# Shaping a minibinder for RecX

The starting design is a 64-residue minibinder with three helices, set against the bacterial regulatory protein RecX.

Target sequence: MAQQTCLDYALHYISRYPKTESELKIKLMQKGYFSNDIEKAMNILKEKKFLSDELFVESYVRSELMNKGKPPIAIIKKLQEKGADKHLIMKIIKQNEEDVNSGVRERIKKEIASYKKRGEEGFDIIQKLMRKGYRLGDIKDVINNK

Starting binder: SALLRLMLERVAAAMAGDPSVAAAIGGDEEDGKDDSPAFIEDYQEQALRRLQRQQREEERRARQ

Predicted complex (target, then binder):
């Protein structure tokens, strides 16, 4: 890259597009930077806490699980595909367990109401929610607690 | 602290949709297509808060 240092490119890039350490490394390699330059840039960004898998997973869990209530197993799988460590993912989910459970239950409520409005019945609703990745126990808890 | 100020400027520009960020990274806009705007915004806000906290700590120590 004739006009940009590896650090300058990486800084612009992750300011716009949040990335895990694994994803950023792959991107910088794809841009053609040398391994030494990549390592130096990533170490600087990590030292300043600007590149952080913990921040990435915290933000992803907050937006996708707590606020949107997406199926946890799908989100865990997606985060692993992005290169986040499974122990880190499970730690952060556990630390936010109450808010995650609340978000998931709220989403299940909305989905059930939507299915019922379209004329669907309880068993078919359960099957559809399970296909999306929701746990049977969570679905039953919402149905039984109203 | 010059690097910290640069990092703050980059995050703030990205959050504001400053075209200089898109120009600096070329045609890599497709790389974030699968990420939700809510996730991106939350990450950027938390990153900005972390950097601002670091800056305030540097300023506090300089005033002692």
């Amino acid at each position: 890259m004739a006009q940009q240092t590896c650090l300058d490119y990486a800084l612009h890039y992750i300011s716009r597009y949040p990335k895990t350490e694994s994803e950023l490394k792959i991107k910088l390699m794809q841009k053609g930077y040398f391994s030494n330059d990549i390592e130096k840039a990533m170490n600087i960004l990590k030292e300043k806490k600007f590149l952080s898998d913990e921040l990435f997973v915290e933000s992803y869990v907050r937006s996708e699980l707590m606020n949107k209530g997406k199926p946890p197993i799908a989100i865990i799988k997606k985060l692993q595909e992005k290169g986040a460590d499974k122990h880190l993912i499970m730690k952060i989910i556990k630390q936010n367990e109450e808010d995650v459970n609340s978000g998931v239950r709220e989403r299940i409520k909305k989905e059930i109401a939507s299915y019922k409005k379209r004329g669907e019945e309880g068993f078919d609703i359960i099957q559809k929610l399970m296909r999306k990745g929701y746990r049977l126990g969570d679905i039953k808890d919402v149905i039984n607690n109203k | 602290s010059a690097l910290l100020r640069l990092m703050l400027e980059r995050v703030a520009a990205a959050m504001a949709g400053d075209p200089s960020v898109a120009a600096a990274i070329g045609g890599d806009e497709e790389d974030g297509k699968d990420d939700s705007p809510a996730f991106i915004e939350d990450y950027q806000e938390q990153a900005l808060r972390r950097l601002q906290r670091q800056q305030r700590e540097e300023e506090r120590r300089a005033r002692q």

Every structure and outcome here reflects a computer prediction of the interface, and none comes from an experiment.

Binder helix 1 lays Met7 against target Leu11, Lys48 and Phe50. Helix 2 places Ile25 among target Tyr9, His12, Tyr13, Arg16 and Tyr17, and an acidic loop then runs past several target lysines. Helix 3 brings Phe39 and Tyr43 to the surface around target Pro18 and Phe56, and Leu51 back to target Phe50.

Each candidate is built on and compared with the reference, the best design so far, which is initially the starting binder. Substitutions always refer to the binder.

## 1. p.Gly32Ala

The substitution p.Gly32Ala is predicted to be neutral, so the reference stays. This loop glycine grazes target Tyr17, whereas alanine makes no lasting contact. Nearby binder Asp31 also loses its salt bridge to target Lys27, without evident cost.

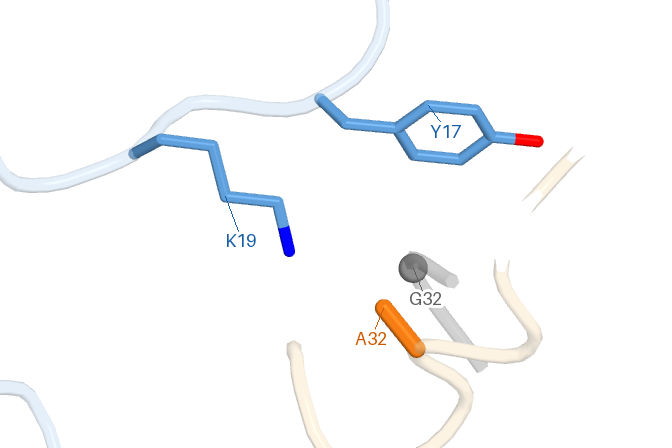
The p.Gly32Ala site, with the old residue in gray, the new in orange, and target Tyr17 and Lys19 in blue. Each close-up shows one of several predicted models, with close polar atoms joined by dashes; the text goes by what most predictions agree on, which may be fewer bonds.

## 2. p.Asp35Glu

Lengthening a loop acid with p.Asp35Glu is predicted to be harmless, but is not adopted. Both side chains form a salt bridge with target Lys82, suggesting that the loop accommodates the extra methylene.

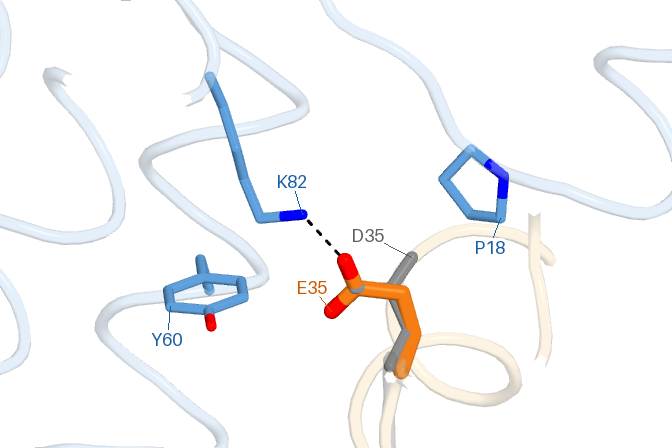
The p.Asp35Glu site with target Pro18, Tyr60 and Lys82.

## 3. p.Tyr43Gln

In helix 3, p.Tyr43Gln is computed to be neutral and is not kept. Tyrosine lies against target Pro18, Leu55, Phe56 and Ser59 and hydrogen-bonds to the Phe50 backbone. Glutamine still meets target Pro18 and Ser59 but bonds to the Leu55 backbone, while binder Arg50 gains a bond to the target Lys49 backbone. These polar links may offset the missing ring.

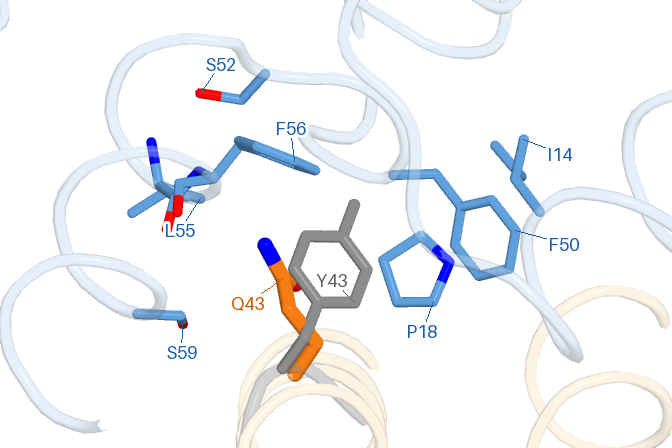
A view of p.Tyr43Gln among target Pro18, Phe50, Leu55, Phe56 and Ser59.

## 4. p.Leu51Glu

The substitution p.Leu51Glu is predicted to destabilize the complex and is dropped. Leucine in helix 3 covers target Phe50; glutamate leans on target Lys48 instead, and binder Gln54 loses its hydrogen bond to that lysine's backbone. A carboxylate is probably a poor replacement for hydrocarbon beside an aromatic ring.

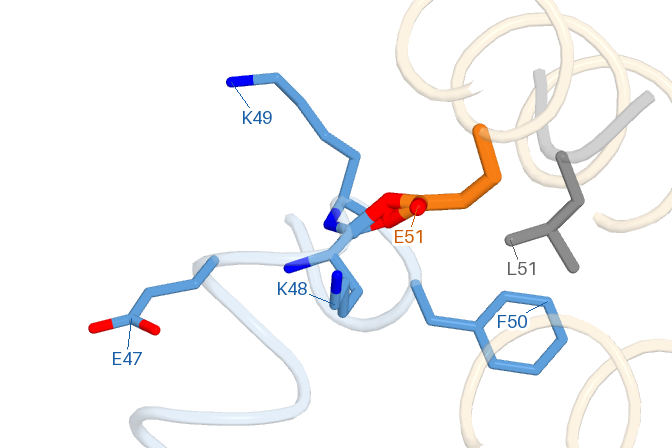
The p.Leu51Glu site beside target Glu47, Lys48, Lys49 and Phe50.

## 5. p.Asp35Gln

Predicted to be beneficial, p.Asp35Gln gives the new reference. The loop residue trades its salt bridge with target Lys82 for a hydrogen bond to the target Pro18 backbone, and binder Asp34 takes over the lysine. Glutamate has similar reach but brings no gain, so the amide's ability to donate a hydrogen bond is a likely explanation.

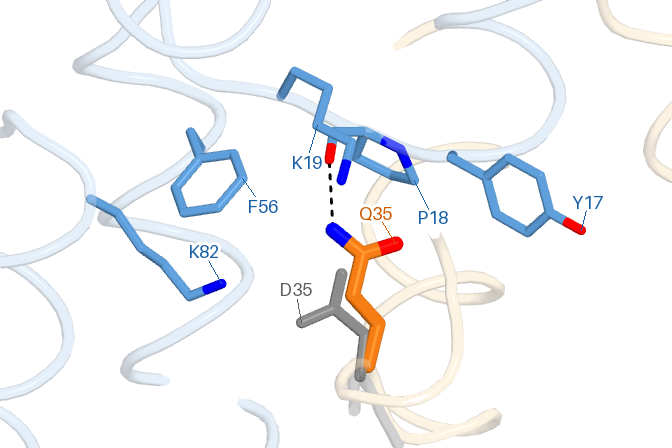
A close-up of p.Asp35Gln with target Tyr17, Pro18, Lys19, Phe56 and Lys82.

## 6. p.Asp31Trp

The loop substitution p.Asp31Trp is computed to be unfavorable, and aspartate stays. It nestles against target Tyr13, hydrogen-bonds to it and pairs with target Lys27. Tryptophan finds no consistent partner. This polar site appears to suit a small acid better than a bulky, uncharged ring.

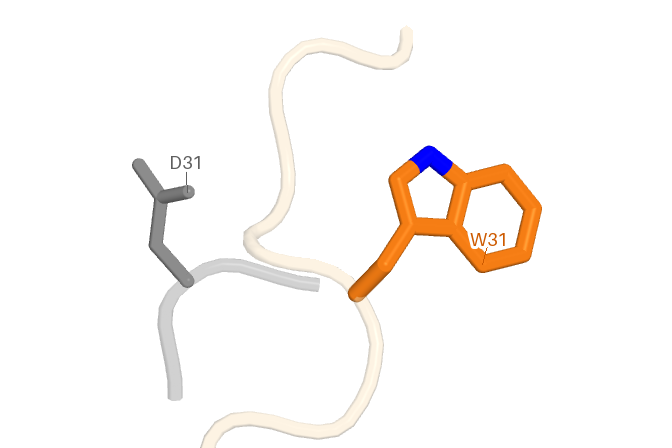
The p.Asp31Trp site, with the old binder overlaid on the new pose and no target residue near enough to draw.

## 7. p.Met15Arg

Adding a charge to helix 1 through p.Met15Arg is predicted to be neutral, leaving the reference unchanged. Neither side chain engages RecX consistently, which fits the lack of effect.

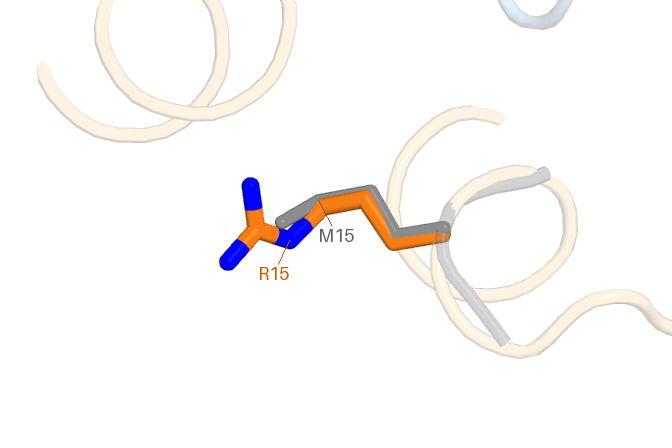
The p.Met15Arg site, with no target residue within drawing distance.

## 8. p.Met7Phe

The candidate p.Met7Phe is predicted to be harmless but is not carried forward. In the current reference, methionine touches target Leu11, Leu45, Lys48 and Phe50. Phenylalanine keeps target Leu11 and Phe50 and reaches Ile14 and Ser15, while neighboring helix 1 contacts reshuffle. One hydrophobic arrangement seems to serve as well as the other.

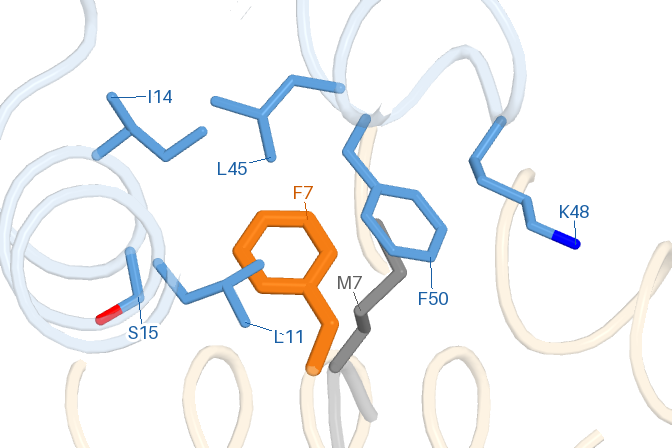
A view of p.Met7Phe with target Leu11, Ile14, Ser15, Leu45, Lys48 and Phe50.

## 9. p.Glu29His + p.Phe39Met

Together, p.Glu29His + p.Phe39Met are predicted to be deleterious, and neither is kept. Loop position 29 loses a backbone hydrogen bond to target Tyr17. In helix 3, methionine retains target Phe56, Ser59 and Tyr60 but exchanges Pro18 for Ser63. Binder Asp31 also releases target Tyr13 and Lys27. Either substitution, or both, could be responsible.

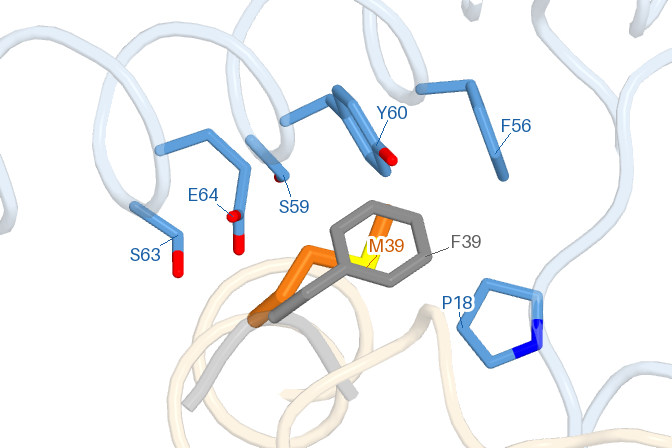
The p.Phe39Met site among target Pro18, Phe56, Ser59, Tyr60 and Ser63.

## 10. p.Met7Ile

The computed effect of p.Met7Ile is neutral, so methionine remains. Isoleucine misses target Leu45 but preserves Leu11, Lys48 and Phe50. As with phenylalanine, nonpolar character seems to matter more than exact shape.

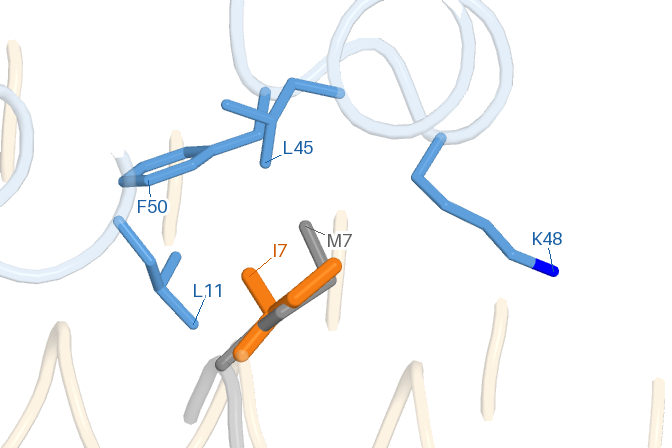
A close-up of p.Met7Ile with target Leu11, Leu45, Lys48 and Phe50.

## 11. p.Leu3Val

Near the start of helix 1, p.Leu3Val is predicted to be harmless, and the reference stands. Leucine rests on target Lys48, while the shorter valine only brushes target Ile44. This peripheral contact apparently contributes little.

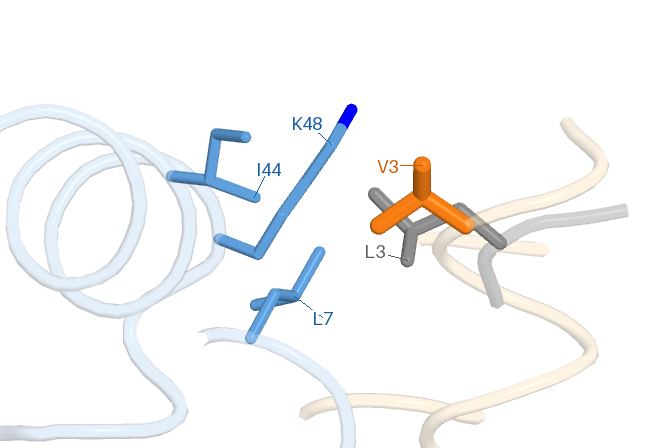
The p.Leu3Val site near target Leu7, Ile44 and Lys48.

## 12. p.Ala47Leu

The substitution p.Ala47Leu is predicted to stabilize the complex and joins the reference. From helix 3, alanine reaches only target Phe50, whereas leucine spans Phe50 and Leu55. Burying more of this hydrophobic patch plausibly outweighs the accompanying losses: binder Tyr43's hydrogen bond to the target Phe50 backbone, and binder Glu58's salt bridge to target Lys48.

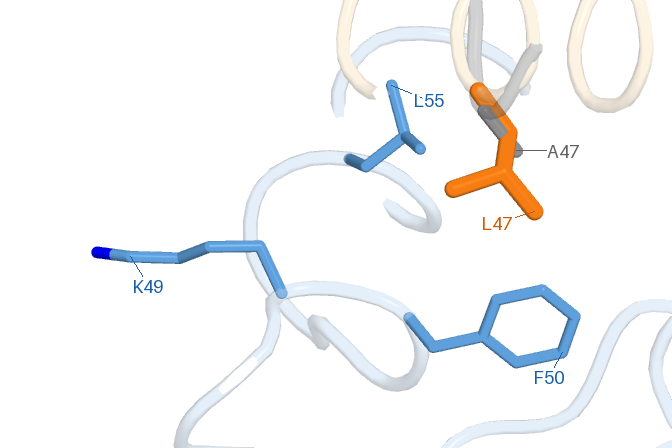
A view of p.Ala47Leu beside target Lys49, Phe50 and Leu55.

## 13. p.Ser20Ala + p.Glu45Arg

The pair p.Ser20Ala + p.Glu45Arg is computed to be favorable, and both enter the reference. Serine in helix 2 skims target His12, but alanine has no regular partner, nor does either residue at position 45 in helix 3. Elsewhere, binder Ile25 gains a backbone hydrogen bond to target Tyr9, and binder Asp34 a salt bridge to target Lys78.

Direct contacts do not explain the gain. Alanine's helix preference or the changed charge might contribute, but neither substitution is tested alone.

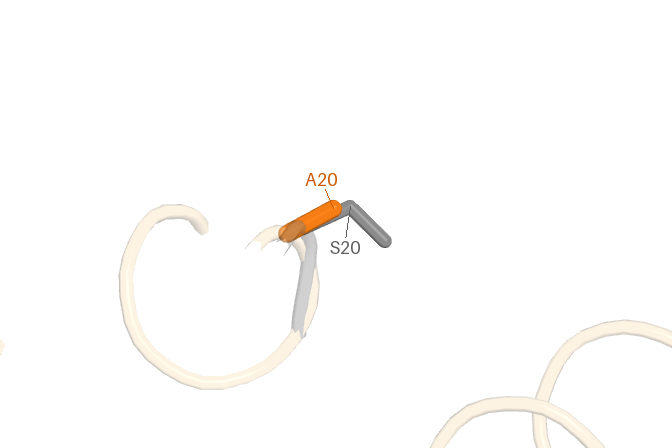
The p.Ser20Ala site, with no target residue close enough to appear.

## 14. p.Asp42Gly

Removing a helix 3 side chain with p.Asp42Gly is predicted to be neutral and is not adopted. Aspartate hydrogen-bonds to target Ser59 and forms a salt bridge with target Arg62; glycine does neither. Such polar contacts may barely repay the cost of displacing water, so a convincing-looking interaction can be dispensable.

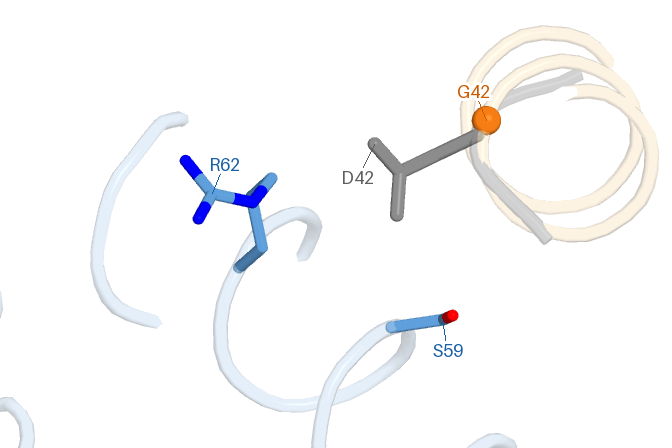
The p.Asp42Gly site with target Ser59 and Arg62.

## 15. p.Gln35Glu + p.Leu51Gln

The combination p.Gln35Glu + p.Leu51Gln is predicted to be strongly deleterious and is discarded. Position 35 gives up the target Pro18 backbone for a salt bridge to Lys82. Binder Gln51 still touches target Phe50 and adds hydrogen bonds to the Lys48 and Lys49 backbones. Losing the amide at 35 and the hydrocarbon at 51 may both hurt, as earlier candidates suggest, but their shares cannot be separated.

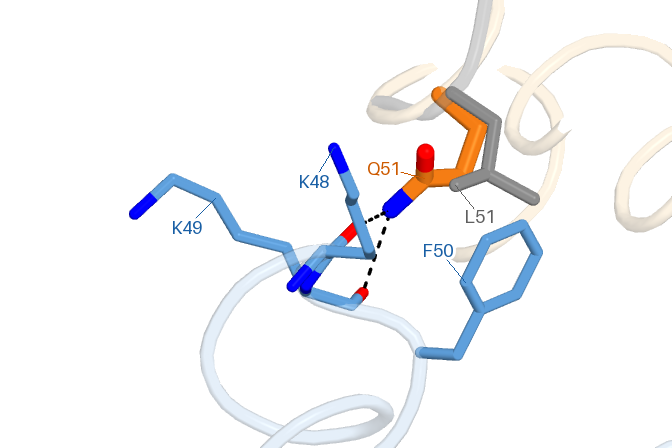
A close-up of p.Leu51Gln with target Lys48, Lys49 and Phe50.

## 16. p.Met7Asp

The substitution p.Met7Asp is predicted to destabilize the complex greatly, so the reference holds. Aspartate keeps none of methionine's contacts with target Leu11, Lys48 and Phe50, and binder Arg10 lets go of target His12. Since phenylalanine and isoleucine are tolerated, the likely problem is a short, charged side chain in a largely nonpolar site.

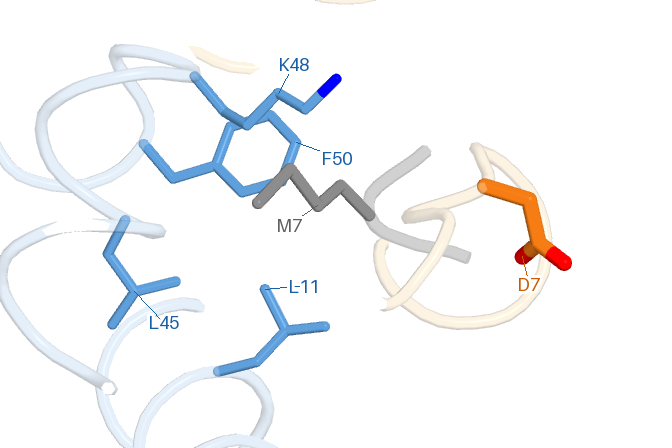
The p.Met7Asp site with target Leu11, Leu45, Lys48 and Phe50.

## 17. p.Ala14Gly

In helix 1, p.Ala14Gly is predicted to be harmful and is rejected. Alanine's methyl sits against target Ser15, which glycine scarcely reaches, although binder Arg10 gains a backbone hydrogen bond to that serine. Lost packing and a more flexible helix are both plausible causes.

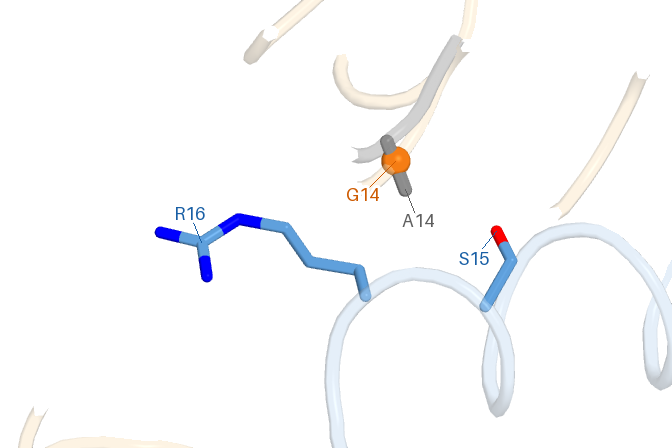
A view of p.Ala14Gly beside target Ser15 and Arg16.

## 18. p.Ile25Val + p.Gly26Glu

Jointly, p.Ile25Val + p.Gly26Glu are computed to be neutral, and neither is retained. Valine in helix 2 keeps target His12, Tyr13 and Tyr17 but loses Tyr9 and Arg16. Loop position 26 has no settled contact before or after. Binder Asp28 gains a hydrogen bond to target Tyr9 and contact with Tyr13, perhaps compensating.

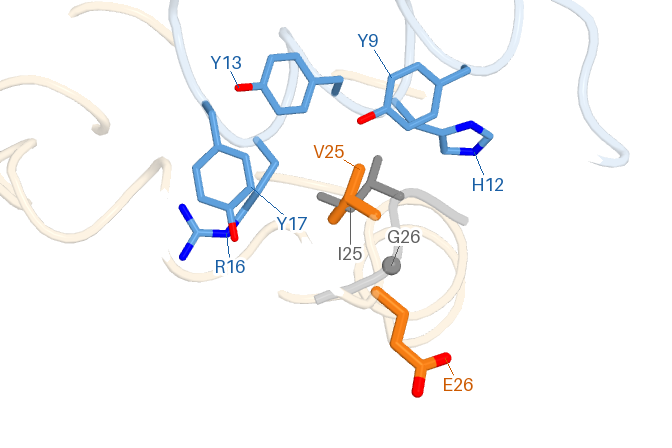
The p.Ile25Val + p.Gly26Glu sites with target Tyr9, His12, Tyr13, Arg16 and Tyr17.

## 19. p.Ile25Trp

The substitution p.Ile25Trp is computed to be unfavorable, and isoleucine stays. Tryptophan contacts target Gln4, Tyr9 and His12, hydrogen-bonding to the histidine, but abandons Tyr13, Arg16 and Tyr17. Contacts along binder helix 1 shift too. The indole is probably too large for the space that isoleucine or valine occupies.

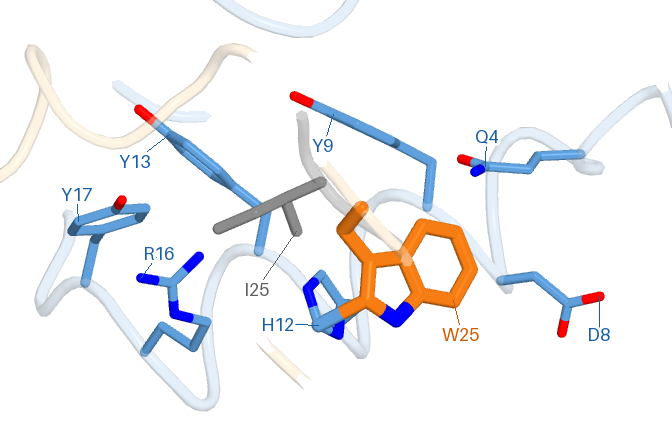
The p.Ile25Trp site among target Gln4, Tyr9, His12, Tyr13, Arg16 and Tyr17.

## The resulting design and what RecX favors

The best design is candidate 13, carrying p.Ser20Ala + p.Asp35Gln + p.Glu45Arg + p.Ala47Leu. It is computed to be far more favorable than the start, and its interface is predicted with confidence.

Final binder: SALLRLMLERVAAAMAGDPAVAAAIGGDEEDGKDQSPAFIEDYQRQLLRRLQRQQREEERRARQ

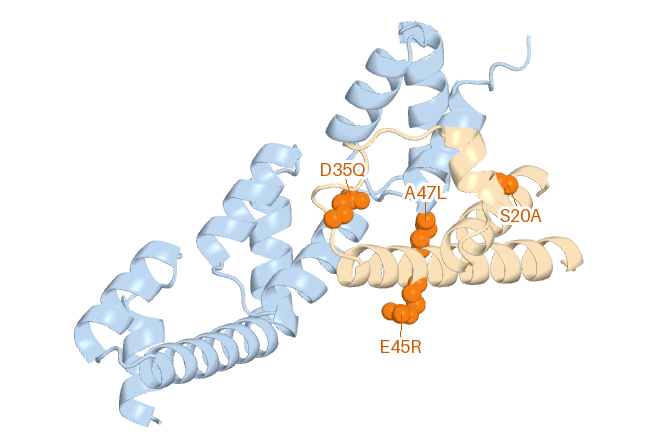
The whole final complex, with RecX pale blue, the binder pale orange, and side chains that differ from the start as orange spheres.

The predictions favor hydrophobic cover around target Leu11, Phe50 and Leu55. On the binder, that means methionine, isoleucine or phenylalanine at position 7 and leucine at 47 and 51. Other sites favor modest sizes: alanine at binder position 14 against target Ser15, and a compact branched side chain at binder position 25 beside target His12, Tyr13 and Tyr17.

In the binder loop, the predictions favor Asp31 facing target Tyr13 and Lys27, and Gln35 offering an amide to the target Pro18 backbone. Binder Phe39 and Tyr43 cover target Pro18 and Phe56, although the former is never varied alone and the latter can give way to glutamine. Binder Ala20 and Arg45 are supported only as a pair, while positions 3, 15, 32 and 42 tolerate the changes tried.

On the binder, the predictions argue against acids at positions 7 and 51, tryptophan at 25 or 31, and glycine at 14.